Mutational analysis of a nanobody designed against an acetolactate synthase small subunit

The target was the acetolactate synthase small subunit of Streptococcus ruminantium.

Target sequence: MRRTLTATLRNAPGVLNRFTGVLSRRQINIESLCVGLTEVEDLAQVTVIVDMASYDEVKQVMKQFDRLIDVVCICDSTDQSYFE

Starting nanobody, numbered sequentially along the chain: EVQLLESGGGEVQPGGSLRLSCAASGFTISKYSMSWYRQAPGKQREWVSTIKPSGSIIYAESVKGRFTISRDNAKNTLYLQMSSLRAEDTAVYYCAKYDKGYDEYYNYGALFQYWGQGTLVTVKP

The two are predicted to dock like this:
């Protein structure tokens, strides 16, 4: 199932490699990845679209990202609420 | 309703210490990434430190070794213990909460943050 993950990362060498490494070690295919600047110095926002096997895998991946020293915040931004 | 109330700012001598507090209401702080930011006059807002739901902590290089972020989940309060203060630490300090946890969805792809009103820290020359 297709998931959109949005993360705020430290903008430092090796950060993106460690971030994507979580996905690759779990054999999760990255369909797209976009990196953007933020209004806050030394932080970057990353949006990644991935195909995951289950909601349990999503939860496990999110918990693993939460433990990474370079990940300031991570959320699953796939679904939309009934209203804004 | 989410509310963040910073306190503990004031004037301090170089080398001194202050502890900032951020009382949170309307949500459980342990479920979200909580951050401190600061903004000096005429400068861009700067990230200071973050404590994540797991308890993992990260610091900006400019404050590492001098500042300690912590939380008291029973009091729903975030802290920033500042020591070895320097003139360049003079700024308004903000407590911030990301709008979603790592298991939540939101209407738009970008992460939004809720900010407190700020508390002024002045390190005397």
């Amino acid at each position: 199932m297709r998931r959109t993950l949005t993360a705020t990362l430290r903008n430092a060498p090796g950060v993106l490699n460690r971030f994507t490494g979580v996905l690759s070690r779990r054999q999760i295919n990255i369909e797209s990845l976009c990196v953007g600047l933020t209004e806050v110095e030394d932080l970057a926002q990353v949006t990644v679209i991935v195909d995951m096997a289950s909601y349990d895998e999503v939860k496990q991946v999110m918990k693993q990202f939460d433990r990474l020293i370079d990940v300031v915040c991570i959320c699953d931004s796939t679904d939309q609420s009934y209203f804004e | 309703e989410v509310q963040l109330l910073e306190s503990g700012g004031g004037e301090v001598q170089p080398g001194g210490s202050l502890r900032l507090s951020c009382a949170a209401s309307g949500f459980t702080i342990s479920k979200y990434s909580m951050s401190w930011y600061r903004q000096a006059p005429g400068k861009q807002r700067e990230w200071v430190s973050t404590i994540k739901p797991s308890g993992s902590i990260i610091y900006a290089e400019s404050v590492k070794g001098r500042f300690t972020i912590s939380r008291d989940n029973a009091k729903n309060t975030l802290y920033l213990q500042m020591s070895s203060l320097r003139a360049e630490d003079t700024a308004v300090y903000y407590c911030a909460k990301y709008d979603k946890g790592y298991d939540e969805y939101y209407n738009y792809g970008a992460l939004f943050q809720y900010w407190g009103q700020g508390t002024l820290v002045t390190v005397k020359p």

All structures and binding effects described here were computed, not measured.

With lysine 52 to methionine and tyrosine 105 to lysine in place, the binder was predicted to underperform the starting design, which remained the current lead. Binder Lys52 had hydrogen-bonded to the backbone of target Asp66, Leu68 and Val71, while Tyr105 had rested against target Asp76 and Thr78. The mutant could not be placed reliably, possibly because methionine cannot donate those bonds.

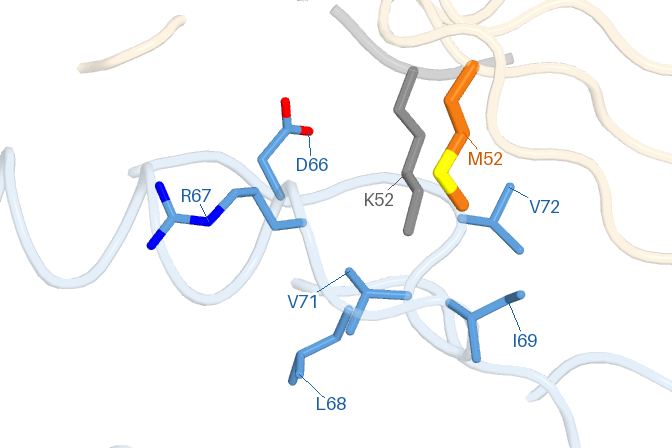
Lysine 52 to methionine near target Asp66, Leu68 and Val71, with the old side chain gray, the new one orange and target residues blue. These views use one predicted model apiece and draw its polar contacts as dashes; a bond that most other predictions lack is treated as absent in the text.

The model suggested that lysine 52 to arginine with glycine 101 to valine left affinity lower than before. No dependable binding orientation emerged. Arginine kept the charge but may have fitted the target backbone poorly; alternatively, valine may have strained the binder's CDR3 loop, where Gly101 had made no stable contact.

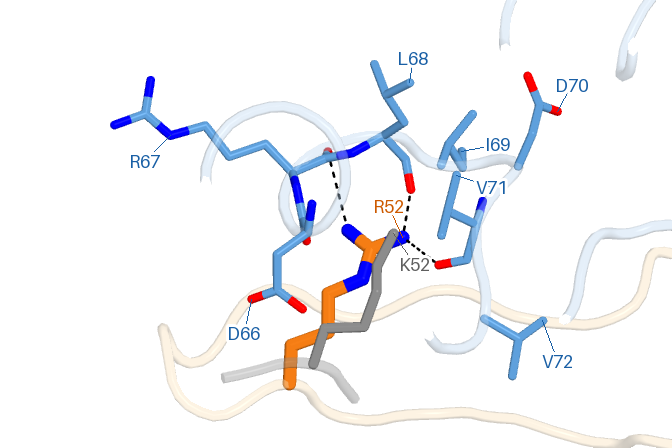
Lysine 52 to arginine near target Asp66, Leu68 and Val71.

Proline 53 to glutamate and glycine 109 to proline were evaluated next, giving a far tighter predicted binder that became the current lead. Binder Gly109 had only grazed the target, whereas Pro109 lay against target Thr4 and formed a backbone hydrogen bond to Thr47. Binder Glu53 made no lasting contact, suggesting that proline contributed more, perhaps by stiffening CDR3. The binder also shifted, gaining contacts with target Thr8, Leu43 and Asp66 and losing others, including a salt bridge to Arg10.

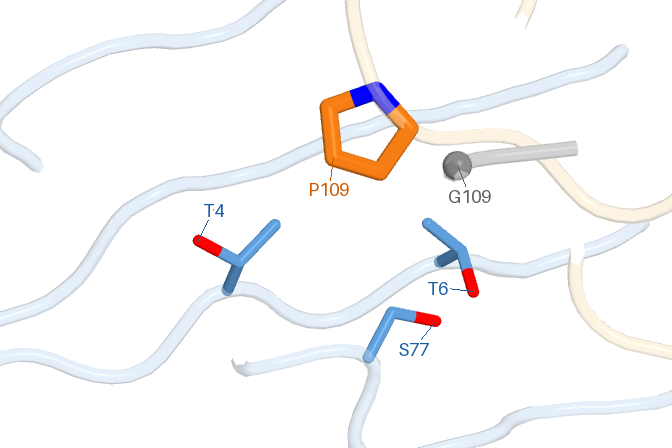
Glycine 109 to proline near target Thr4, Thr6 and Ser77.

The mutant combining serine 35 to proline and serine 54 to glycine was a worse predicted binder than the current lead. Glycine removed the hydroxyl through which binder Ser54 had bonded to target Asp66. Proline gave up only a glancing contact with target Val72, but may have disturbed the binder's fold.

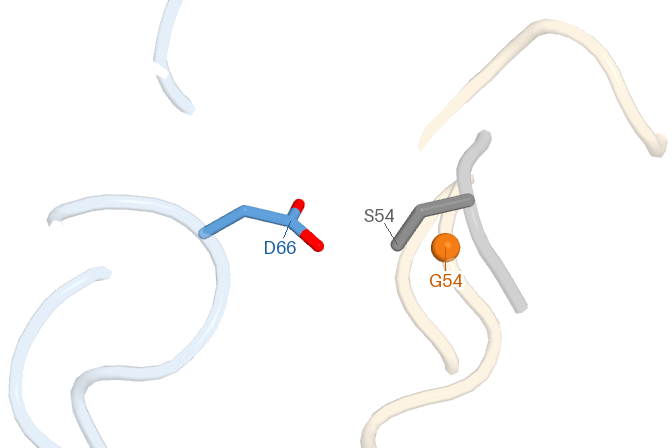
Serine 54 to glycine beside target Asp66.

Computed affinity after serine 33 to alanine and isoleucine 58 to threonine stood below that of the current lead. Binder residue 33 still met target Cys73. Ile58, however, had covered target Ile69 and Val72, whereas Thr58 merely brushed Leu68 and Ile69. A polar side chain probably suited this hydrophobic patch less well.

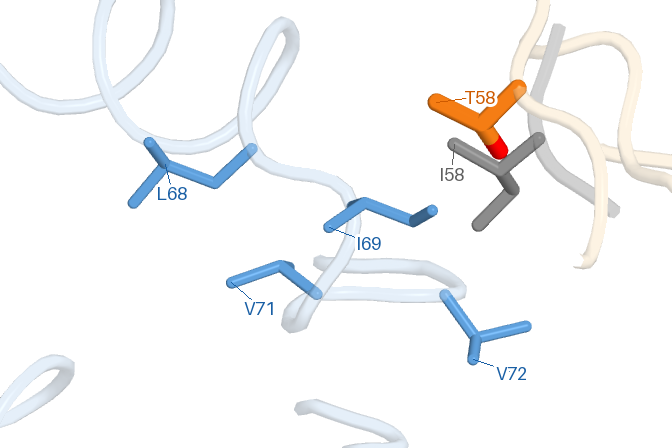
Isoleucine 58 to threonine near target Leu68, Ile69 and Val72.

With serine 56 to asparagine and tyrosine 98 to tryptophan in place, the binder was predicted to outbind the current lead, and both mutations were retained. Asn56 preserved the hydrogen bond to target Asp66, and Trp98 kept tyrosine's contacts with target Thr8, Val72 and Cys73, which its larger ring may have covered more fully. Elsewhere, the gains included a salt bridge from binder Lys100 to target Asp79.

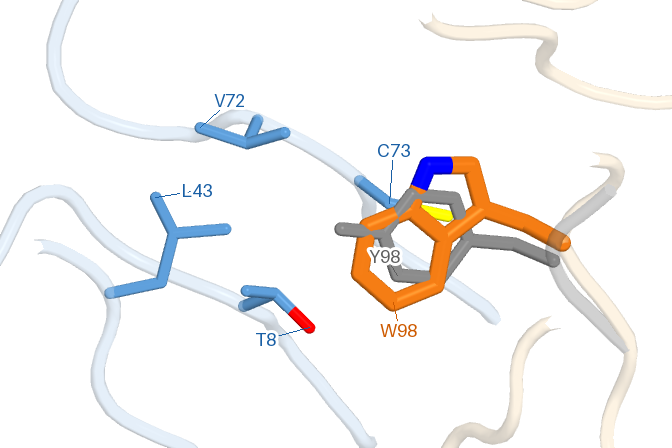
Tyrosine 98 to tryptophan near target Thr8, Val72 and Cys73.

The model suggested that tryptophan 98 to isoleucine with glycine 101 to leucine left affinity far lower than before. Binder Trp98 had spanned target Thr8, Val72 and Cys73, and Gly101 had skimmed target Gln80. Without a reliable structure for the mutant complex, loss of the ring and crowding by leucine both remained possible causes.

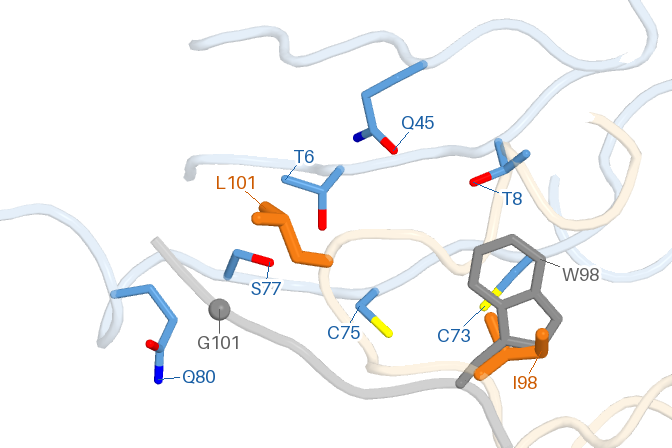
Tryptophan 98 to isoleucine and glycine 101 to leucine, superimposed on the earlier design's pose, near target Thr8, Cys73 and Gln80.

When tyrosine 102 to arginine and proline 109 to serine were evaluated, the predicted binding was far looser than that of the current lead. Arg102 kept tyrosine's contact with target Tyr82. Ser109 touched the target only lightly, losing proline's packing against target Thr4, Gln80 and Ser81 and its backbone bond to Thr47. Binder Lys100 also lost its salt bridge, consistent with a less ordered loop.

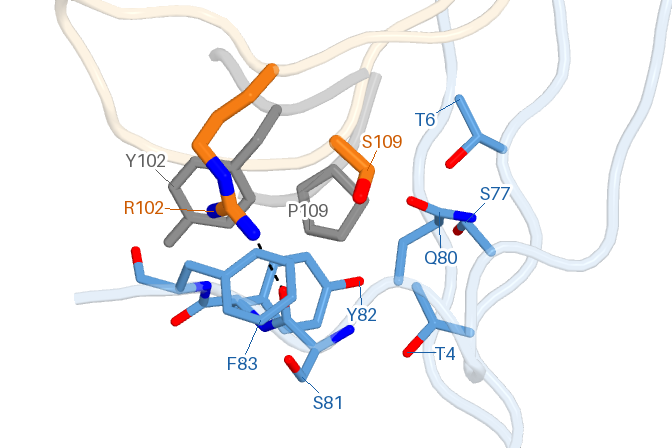
Tyrosine 102 to arginine and proline 109 to serine near target Thr4, Gln80, Ser81 and Tyr82.

The mutant carrying glycine 101 to serine and proline 109 to glutamine was a far worse modelled binder than the current lead. Ser101 found no consistent partner, and Gln109 exchanged proline's contacts for one with target Ser77. Binder Lys100 lost its hold on target Asp76, Ser77 and Asp79, again suggesting that proline had organized the surrounding loop.

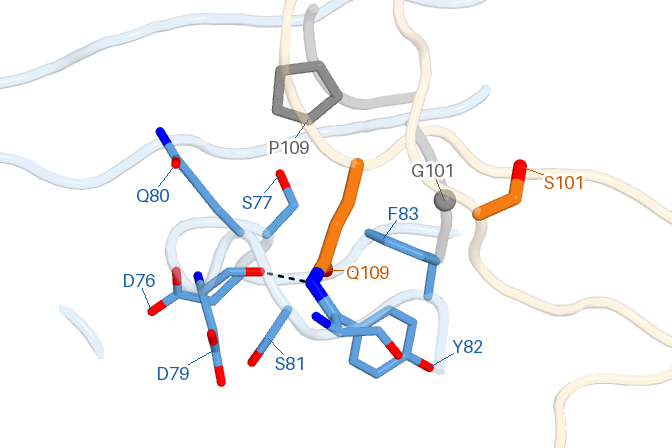
Glycine 101 to serine and proline 109 to glutamine near target Ser77, Asp79 and Gln80.

Predicted affinity after serine 54 to histidine and lysine 100 to asparagine stood far below that of the current lead. His54 still hydrogen-bonded to target Asp66, although the binder shifted. Lys100 had lain along target Cys75, Ser77 and Gln80, bonding to the Asp76 backbone and pairing with Asp79. Asn100 reached only target Cys73, presumably for want of length and positive charge.

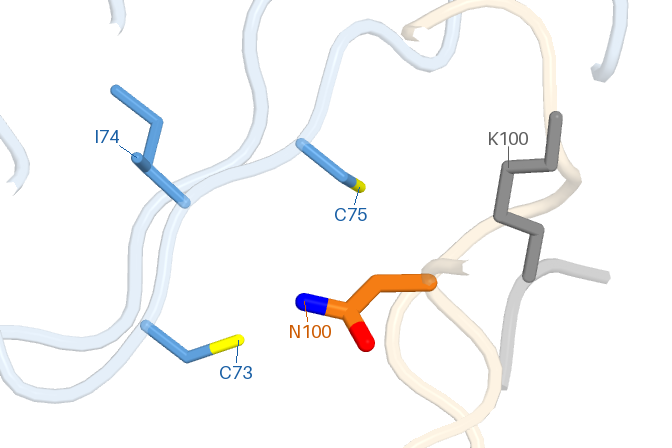
Lysine 100 to asparagine near target Cys73, Ile74 and Cys75, with the old binder superimposed on the new pose.

With tryptophan 98 to threonine and glycine 101 to threonine in place, the binder was expected to underperform the current lead. Thr98 retained contact with target Cys73 but not Thr8 or Val72, apparently being too small to bridge the strands. Thr101, like glycine, only grazed target Gln80, and binder Lys100 lost its salt bridge.

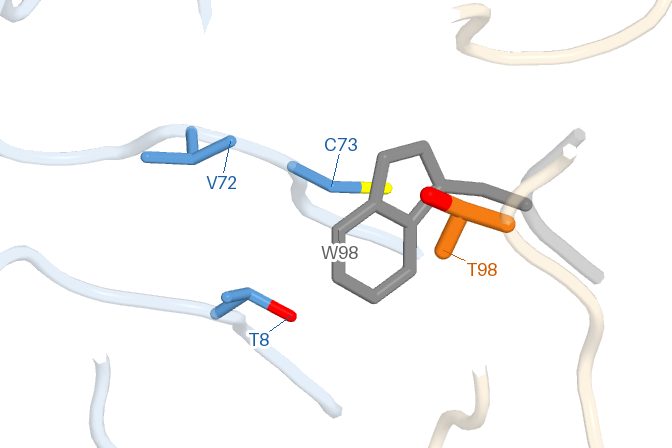
Tryptophan 98 to threonine near target Thr8, Val72 and Cys73.

The model suggested that serine 35 to alanine with asparagine 56 to glutamine left affinity much lower than before. Binder Ser35 had scarcely met the target, and Ala35 made no persistent contact. Gln56 leaned against target Arg67 instead of bonding to Asp66, so its extra methylene may have misplaced the amide. Some packing against target Arg10, Val72 and Cys75 also disappeared.

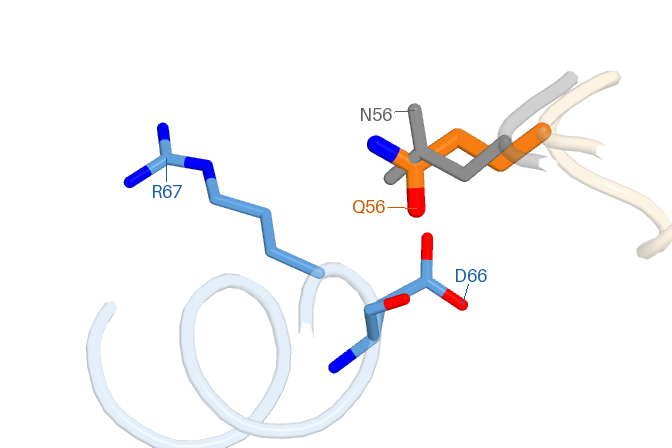
Asparagine 56 to glutamine beside target Asp66 and Arg67.

Isoleucine 58 to valine and tyrosine 108 to valine were evaluated together, producing a tighter predicted binder that replaced the current lead. Val58 remained against target Ile69 but no longer reached Val72, while Val108 kept tyrosine's contacts with target Cys34 and Thr47. Compact hydrophobic side chains seemed sufficient at both sites, but the contacts did not explain the gain.

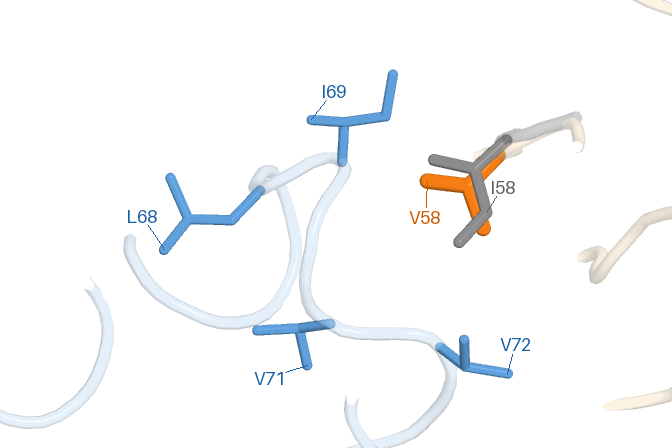
Isoleucine 58 to valine near target Ile69 and Val72.

The mutant with threonine 50 to phenylalanine and glycine 101 to leucine was a far worse predicted binder than the current lead. Binder Thr50 had sat against target Val72, with Gly101 just within reach of target Gln80. No trustworthy complex was obtained, and either larger side chain might have obstructed the interface.

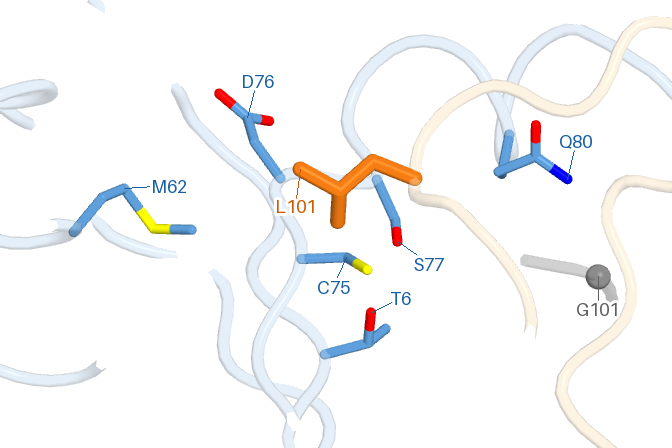
Glycine 101 to leucine, superimposed on the earlier design's pose, near target Cys75, Ser77 and Gln80.

Computed affinity after valine 108 to glycine and leucine 111 to asparagine stood roughly level with that of the current lead, which was kept. Gly108 lost contact with target Cys34 and Thr47. Leu111 had nestled against target Thr6, Ala7, Cys73 and Cys75, whereas Asn111 hydrogen-bonded to Thr6 and Thr8 and kept the backbone bond to Gln45. The new polar interactions may have offset the lost packing.

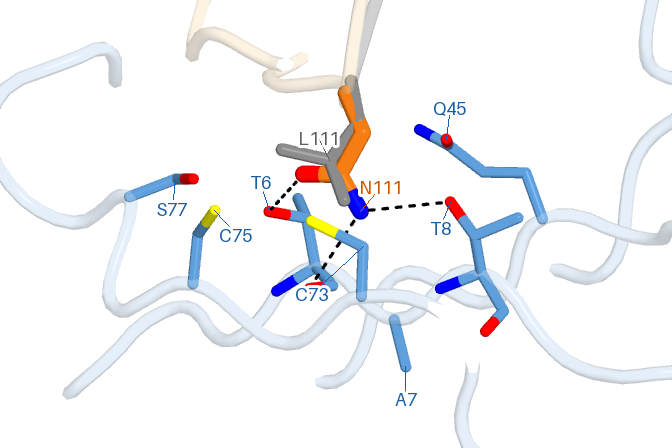
Leucine 111 to asparagine near target Thr6, Thr8 and Gln45.

With asparagine 56 to serine and leucine 111 to valine in place, the binder was predicted to fall far short of the current lead. Ser56 still bonded to target Asp66. Val111 lost contact with target Ala7 and Cys73 without adding hydrogen bonds, which may explain the decline, although the two mutations were not tested separately.

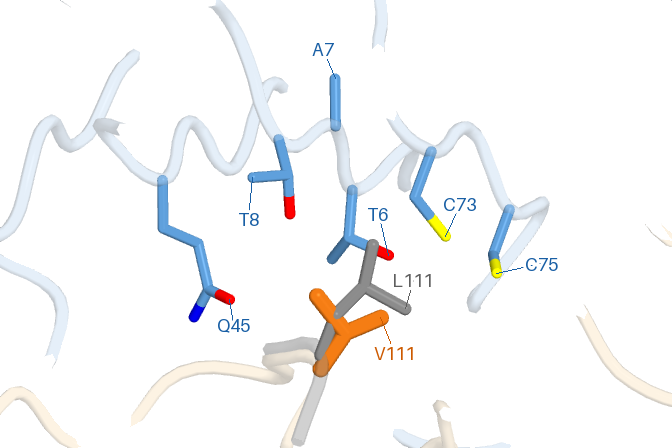
Leucine 111 to valine near target Thr6, Ala7, Cys73 and Cys75.

The best design carried Glu53, Asn56, Val58, Trp98, Val108 and Pro109 in place of the original residues. It had a confidently modelled interface and was predicted to bind far better than the starting nanobody.

Final sequence: EVQLLESGGGEVQPGGSLRLSCAASGFTISKYSMSWYRQAPGKQREWVSTIKESGNIVYAESVKGRFTISRDNAKNTLYLQMSSLRAEDTAVYYCAKWDKGYDEYYNVPALFQYWGQGTLVTVKP

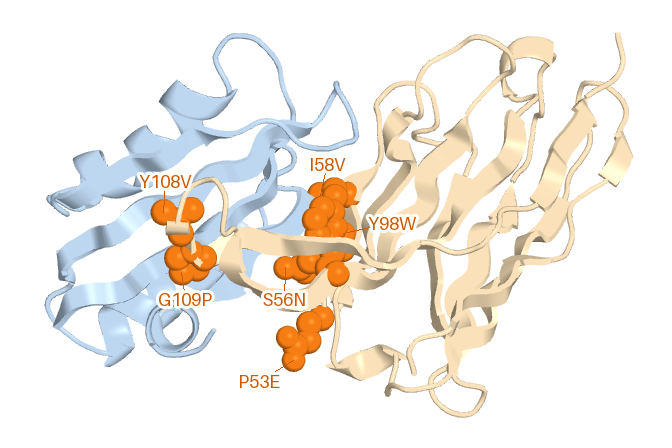
The final complex, with the target pale blue, the binder pale orange and side chains that differ from the start as orange spheres.

Overall, the predictions favored a CDR3 that covered the target's strands, although paired mutations made each residue's role an inference. The preferred binder had a broad aromatic ring at 98 over target Thr8 and Cys73, a long cationic side chain at 100 along target Cys75 to Gln80, and proline at 109 against target Thr4, Gln80 and Ser81. Valine sufficed at binder position 108, while 111 appeared to accept either leucine's packing or asparagine's hydrogen bonds.

In CDR2, the predictions favored Lys52 bonded to the target backbone, short polar residues at 54 and 56 around target Asp66, and an aliphatic residue at 58 against target Ile69. Binder framework residues Tyr37, Trp47 and Trp115, never mutated, supplied aromatic packing around target Val40 and Leu43. The computed outcomes argued against replacing binder Lys52, Ser54, Lys100, Gly101 or Pro109, shrinking Trp98, lengthening Asn56, or introducing phenylalanine at 50, threonine at 58 or valine at 111.